# Mutating a minibinder against ribosomal protein bS20

The target is small ribosomal subunit protein bS20 from *Holospora*.

Target sequence: MPYHISAKKRLRRDARVRQQNHSNLHRLRTFLKKTRQVLSASSDVVDLNEAQKEVRLTQSIIAKSAAKKIIHPRSAARRISRLMKKLNAIAS

Starting binder sequence: SSDEELERLAREAVEFAREYGFEDEEALIERFKRVLEYSTDNPVLDLFKQIVPMYLELIEESRDDPEFRREELADLVDDSEYVLEKLQ

All structures and outcomes described here were computed, and none was measured in an experiment.

## Step 1: D75A

In our computational screen, D75A was predicted to leave binding about unchanged. In the parent, the best design so far, D75 on the binder's fourth helix formed salt bridges with target R78, R79 and R82. Alanine only grazed target S75, R78 and R79, so those bridges appeared dispensable. The starting design remained the parent.

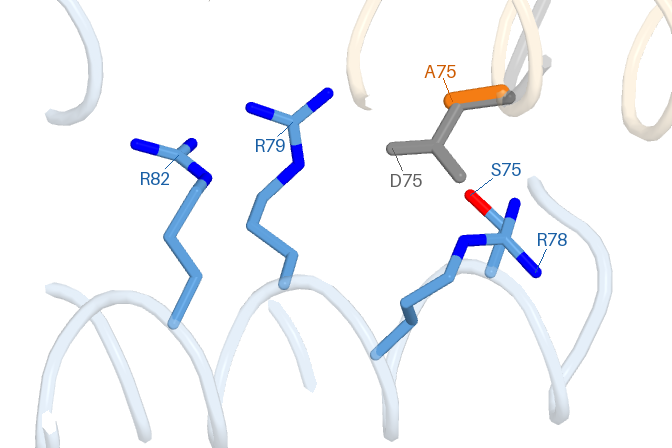
D75A near target S75, R78, R79 and R82, with the old side chain gray, the new one orange and target residues blue. Each close-up shows one of several predicted models, with close polar atoms joined by dashes; a bond that most other predictions lack is treated as absent in the text.

## Step 2: E7V

E7V was classed as affinity-neutral by the prediction and was not kept. The position lay on the binder's first helix, where neither glutamate nor valine made lasting contact with the target. Elsewhere, binder L47 gained packing against target I70, while binder E72 lost its salt bridge to target R82.

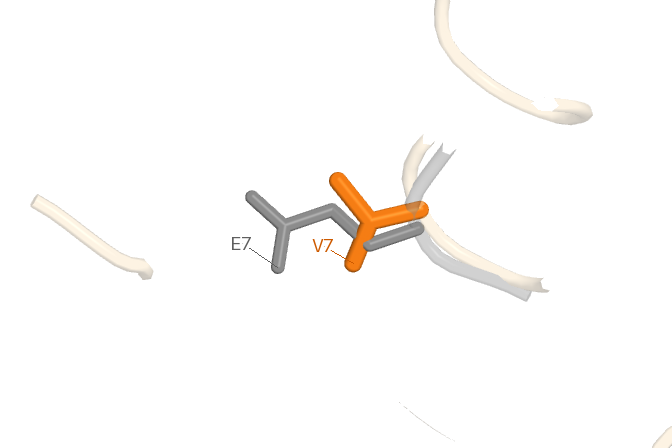
E7V, with no target residue near enough to be drawn.

## Step 3: D75S

According to the prediction, D75S made the binder no better or worse at holding the target. Serine replaced the aspartate's salt bridges with a hydrogen bond to target R78. As with alanine, losing the charge seemed to cost little, perhaps because exposed ion pairs compete with water. The parent kept D75.

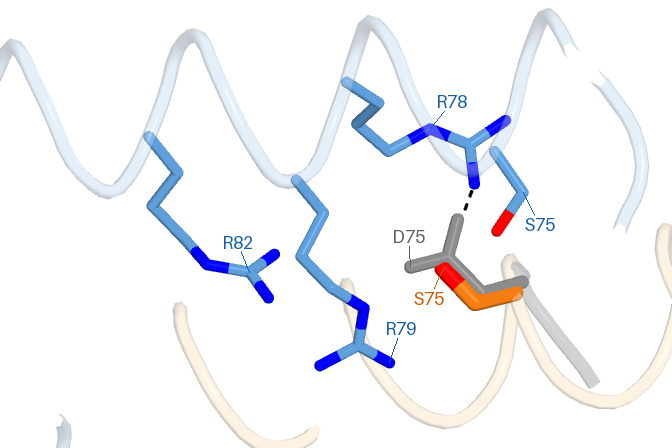
D75S beside target S75, R78, R79 and R82.

## Step 4: L47Y

L47Y weakened predicted binding and was discarded. Leucine, on the binder's third helix, had rested against target N21. Tyrosine instead hydrogen-bonded to the backbone of target I70, while binder P43 and D46 lost their packing against target D14, V17 and R18. The bulkier ring may have unseated this end of the helix.

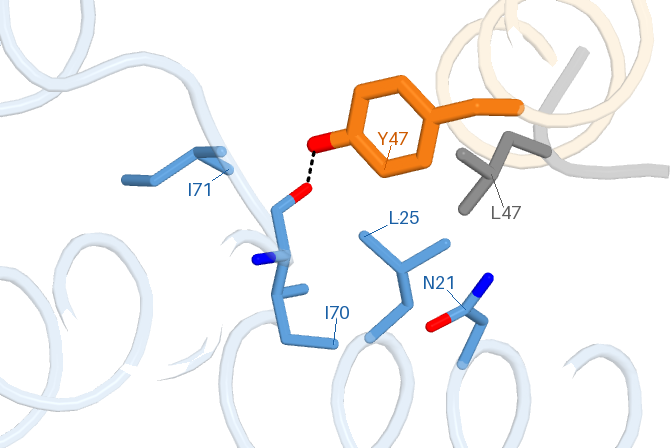
L47Y among target N21, L25, I70 and I71.

## Step 5: Y82W

The screen predicted essentially the same binding with Y82W. Both rings, on the binder's fourth helix, lay against the target loop at K69, I71, H72 and P73. That surface apparently accepted either aromatic side chain without rewarding the larger one, and tyrosine stayed.

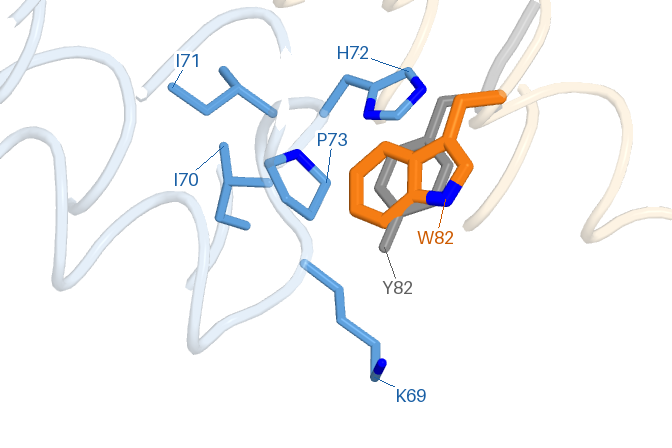
Y82W against the target loop from K69 to P73.

## Step 6: E57K

E57K fell into the predicted affinity-reducing class and was dropped. Glutamate on the binder's third helix had formed salt bridges with target R29 and K33, whereas lysine merely packed against R29. Binder E61 picked up a bridge to R29, but this probably could not offset placing a positive charge beside basic residues.

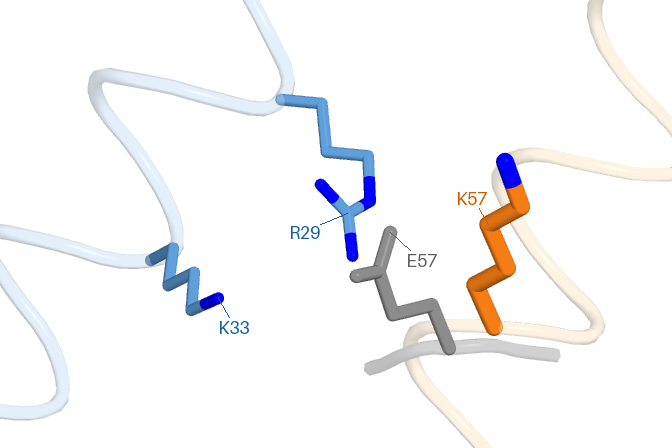
E57K facing target R29 and K33.

## Step 7: L47T

By the prediction, L47T left the binder worse at holding the target. The shorter, more polar threonine hardly reached target N21. Binder P43 also lost its packing on target V17, and binder Q50 on target L25. Together with step 4, this suggested that leucine's size and shape suited the site, and it was retained.

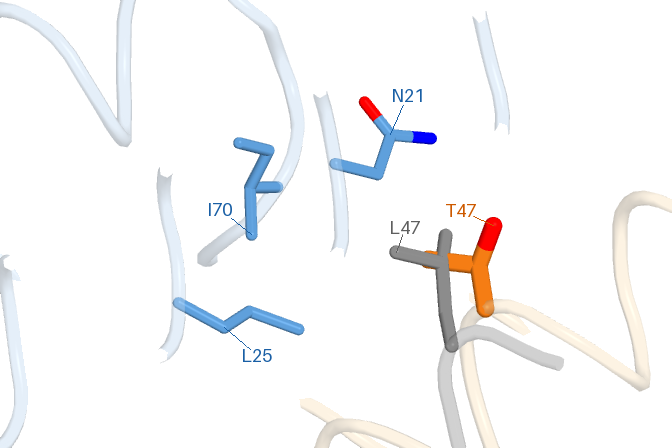
L47T near target N21, L25 and I70.

## Step 8: D79N

D79N greatly improved predicted binding. Aspartate on the binder's fourth helix had packed against target I71 and hydrogen-bonded to the backbone of target H72. Asparagine kept both interactions and added a hydrogen bond to target S75, which binder D75 now also engaged. An amide can donate as well as accept hydrogen bonds, and it is easier to bury than a charge, which may explain the gain. This variant became the parent.

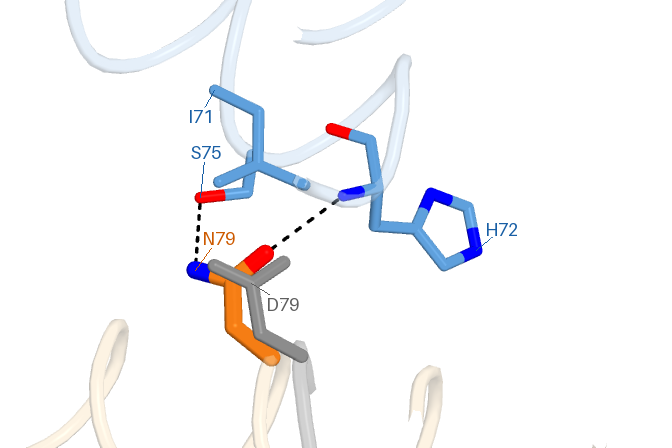
D79N alongside target I71, H72 and S75.

## Step 9: D65F and D75N

In the screen, D65F with D75N was predicted to weaken binding severely, and the pair was rejected. D65, in a binder loop, had formed a salt bridge with target K86, and D75 had engaged target S75, R78, R79 and R82. The variant could not be placed reliably on the target, so its contacts were unknown. Earlier tolerance at position 75 cast suspicion on D65F, but neither mutation was tried alone.

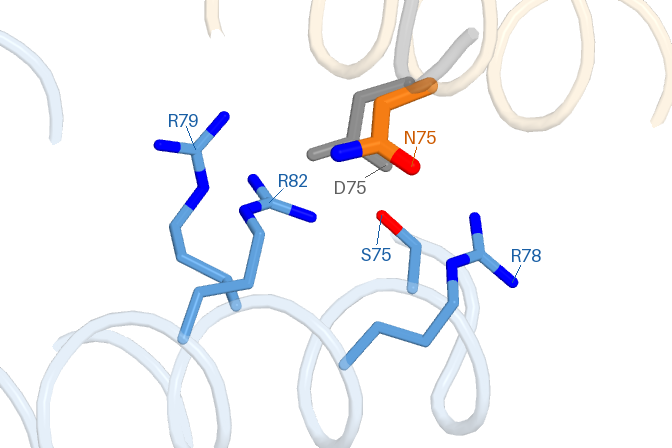
D75N near target S75, R78, R79 and R82, with the variant overlaid on the parent's pose.

## Step 10: L47D

The prediction classed L47D as strongly affinity-reducing. In this parent, leucine touched target N21, L25 and I70. Aspartate traded that packing for a salt bridge to target R18 and a hydrogen bond to target H22, while binder D41 and P43 lost their hold on target R18, D14 and V17. New polar bonds apparently could not replace a well-fitted nonpolar side chain, so L47 stayed.

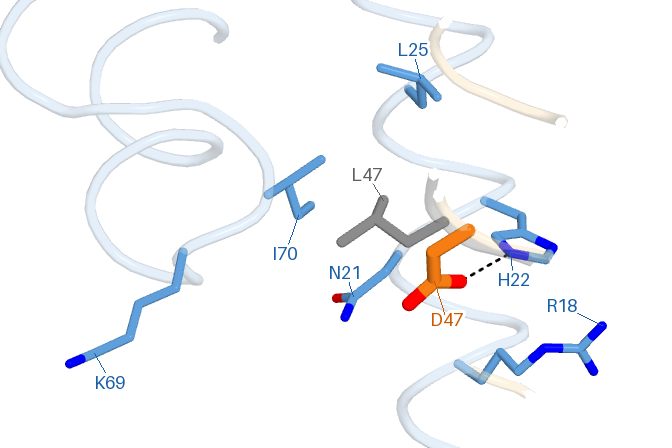
L47D amid target R18, N21, H22, L25, K69 and I70.

## Step 11: Q50L

According to the prediction, Q50L left the binder about equally able to hold the target. Glutamine on the third helix had packed against target H22 and L25, and leucine extended that contact to target N21. The broader packing brought no clear benefit, and the parent was unchanged.

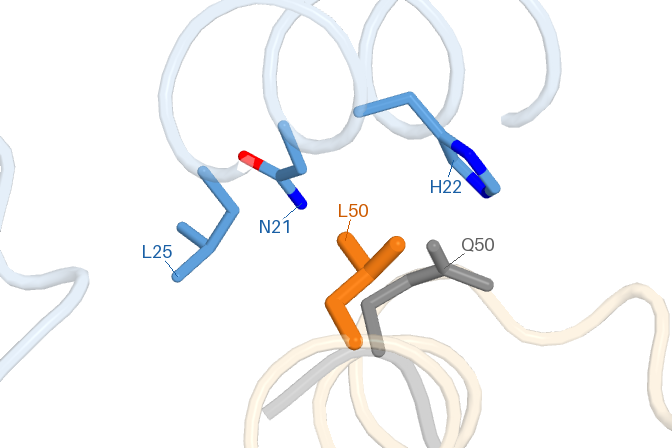
Q50L next to target N21, H22 and L25.

## Step 12: P53E

P53E improved predicted binding and was carried forward. Neither residue touched the target consistently, so the contacts did not explain the gain. Proline lacks the backbone hydrogen that a helix needs, and replacing it may have steadied the binder's third helix. The added negative charge may also have suited this basic target.

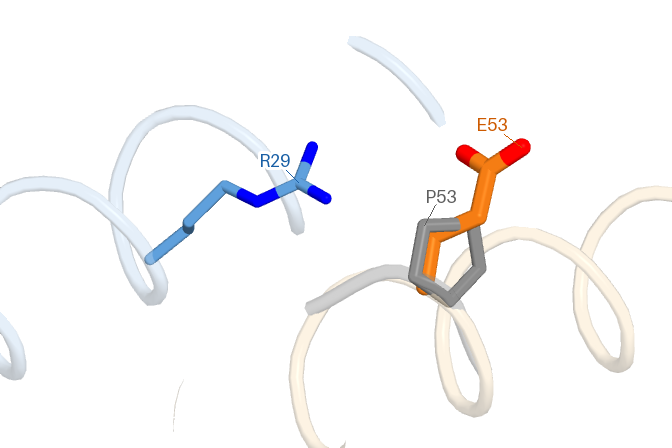
P53E in the vicinity of target R29.

## Step 13: E57D

Our screen predicted little change in binding for E57D. The shorter aspartate preserved the salt bridges to target R29 and K33, with its packing shifted from K33 to R29. Set beside E57K, this suggested that charge mattered more than length here. The parent kept glutamate.

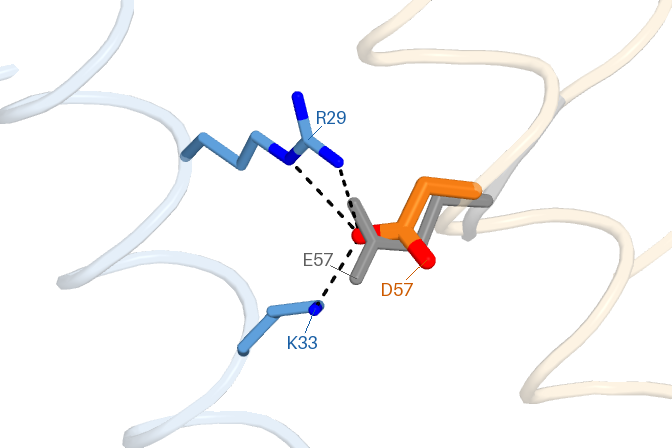
E57D opposite target R29 and K33.

## Step 14: L47N

L47N was predicted to be strongly affinity-reducing and was discarded. Asparagine packed against target N21, as leucine had, and binder D46 and E72 even gained salt bridges to target R18 and R82. The contacts therefore did not account for the loss. Since asparagine is close to leucine in size, its polarity was a plausible cause.

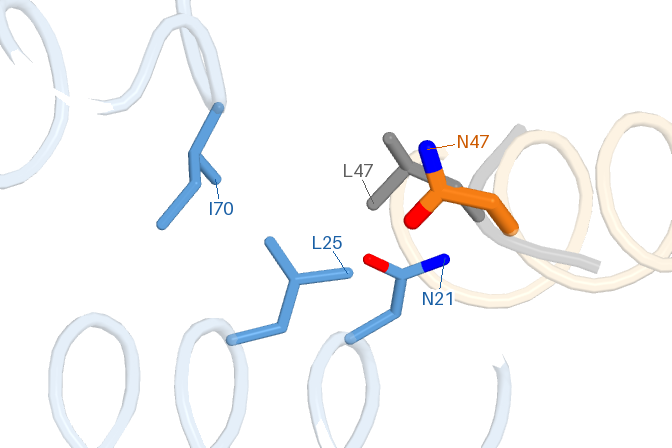
L47N close to target N21, L25 and I70.

## Step 15: M54E and K86R

By the prediction, M54E with K86R made the binder far worse at holding the target, and neither was kept. Methionine on the third helix had lain against target L25, L28, R29 and L32, whereas glutamate reached only R29. At binder position 86, arginine preserved lysine's hydrogen bond to the backbone of target K69 and added packing there. Putting a charge on the leucine patch was the likelier cause, though the mutations were not separated.

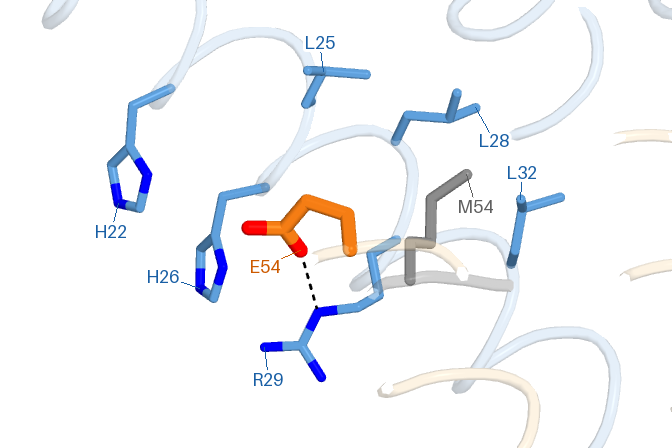
M54E with target H22, L25, H26, L28, R29 and L32 around it.

## Step 16: D46N and Q50L

D46N with Q50L improved predicted binding, and the double mutant became the parent. On the third helix, asparagine kept aspartate's packing against target R18 and added a hydrogen bond to target N21. Leucine again covered target N21, H22 and L25. The backbone of binder P43 also bonded to N21, and binder L47 gained packing against target I70. Q50L had been neutral in an earlier parent, so the gain may have come from D46N or from the two together.

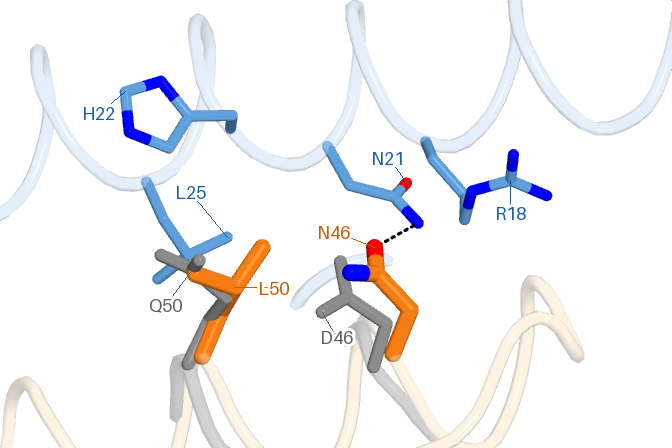
D46N and Q50L along target R18, N21, H22 and L25.

## Step 17: E71D and N79E

In the screen, E71D with N79E was predicted to weaken binding sharply, so both were dropped. Binder position 71, on the fourth helix, exchanged its packing and salt bridge with target R82 for a bridge to target R36. Glutamate at binder position 79 still contacted target I71 and H72 but lost the hydrogen bond to target S75. Binder P43 and N46 also lost their bonds to target N21. The result fitted the preference for a neutral amide seen in step 8, although E71D may have contributed.

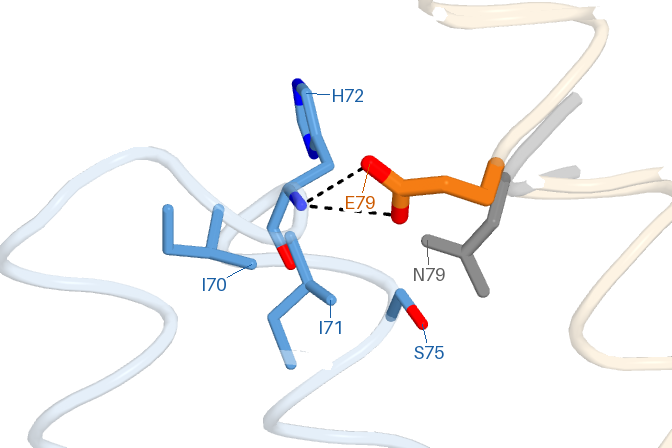
N79E beside target I70, I71, H72 and S75.

## Step 18: E61Q

E61Q was classed as affinity-reducing by the prediction and was not adopted. Glutamate on the binder's third helix had formed a salt bridge with target K33. With glutamine, only a backbone hydrogen bond to target R36 was present, and binder N46 lost its bond to target N21. As at position 57, this basic stretch seemed to prefer an acidic partner.

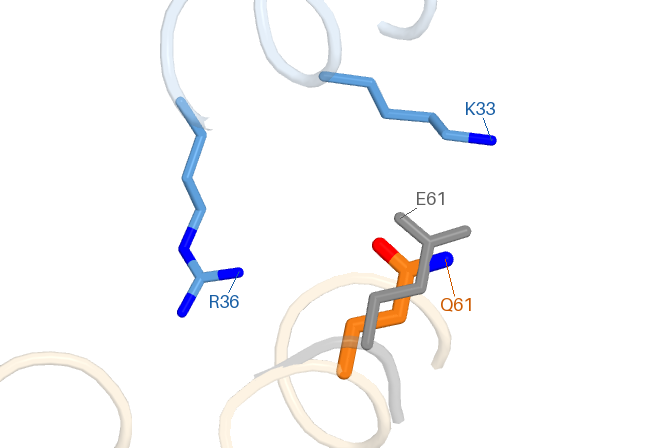
E61Q near target K33 and R36.

## The final design

The best design was the parent from step 16, carrying D46N, Q50L, P53E and D79N. It was predicted to bind far better than the starting design, and its interface was modelled with confidence.

Final binder sequence: SSDEELERLAREAVEFAREYGFEDEEALIERFKRVLEYSTDNPVLNLFKLIVEMYLELIEESRDDPEFRREELADLVDNSEYVLEKLQ

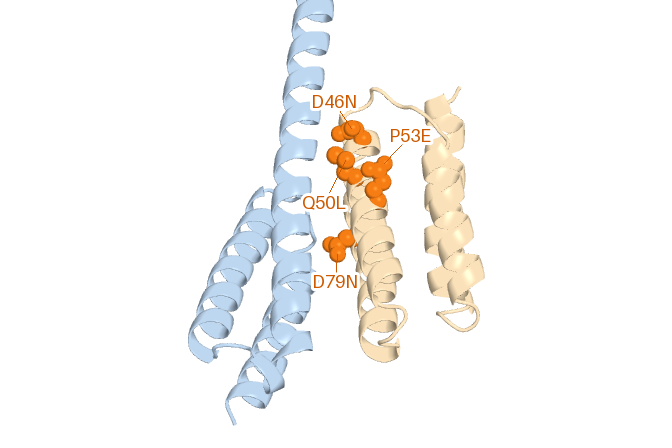
The final complex, with the target pale blue, the binder pale orange and side chains that differ from the start as orange spheres.

## What this target wants from a binder

The predictions favored a nonpolar face on the binder's third helix, with L47, L50, I51 and M54 covering target N21, L25, L28, L32 and I70. Position 47 did best as leucine, since aromatic, polar and acidic replacements all fared worse. An acid at position 54 also looked risky, though it was tried only in a pair.

Neutral amides were favored at the polar contacts: clearly so for binder N79 against target H72 and S75, and more tentatively for binder N46, alongside L50, against target N21. Binder position 82 accepted either tyrosine or tryptophan against the target loop, and position 53 did better as glutamate than as proline.

Acids were favored at binder positions 57 and 61, facing target R29 and K33, whereas the salt bridges of binder D75 appeared optional in the starting design. The predictions argued against reversing the charge at 57, neutralizing it at 61, or adding acids everywhere simply because the target is basic.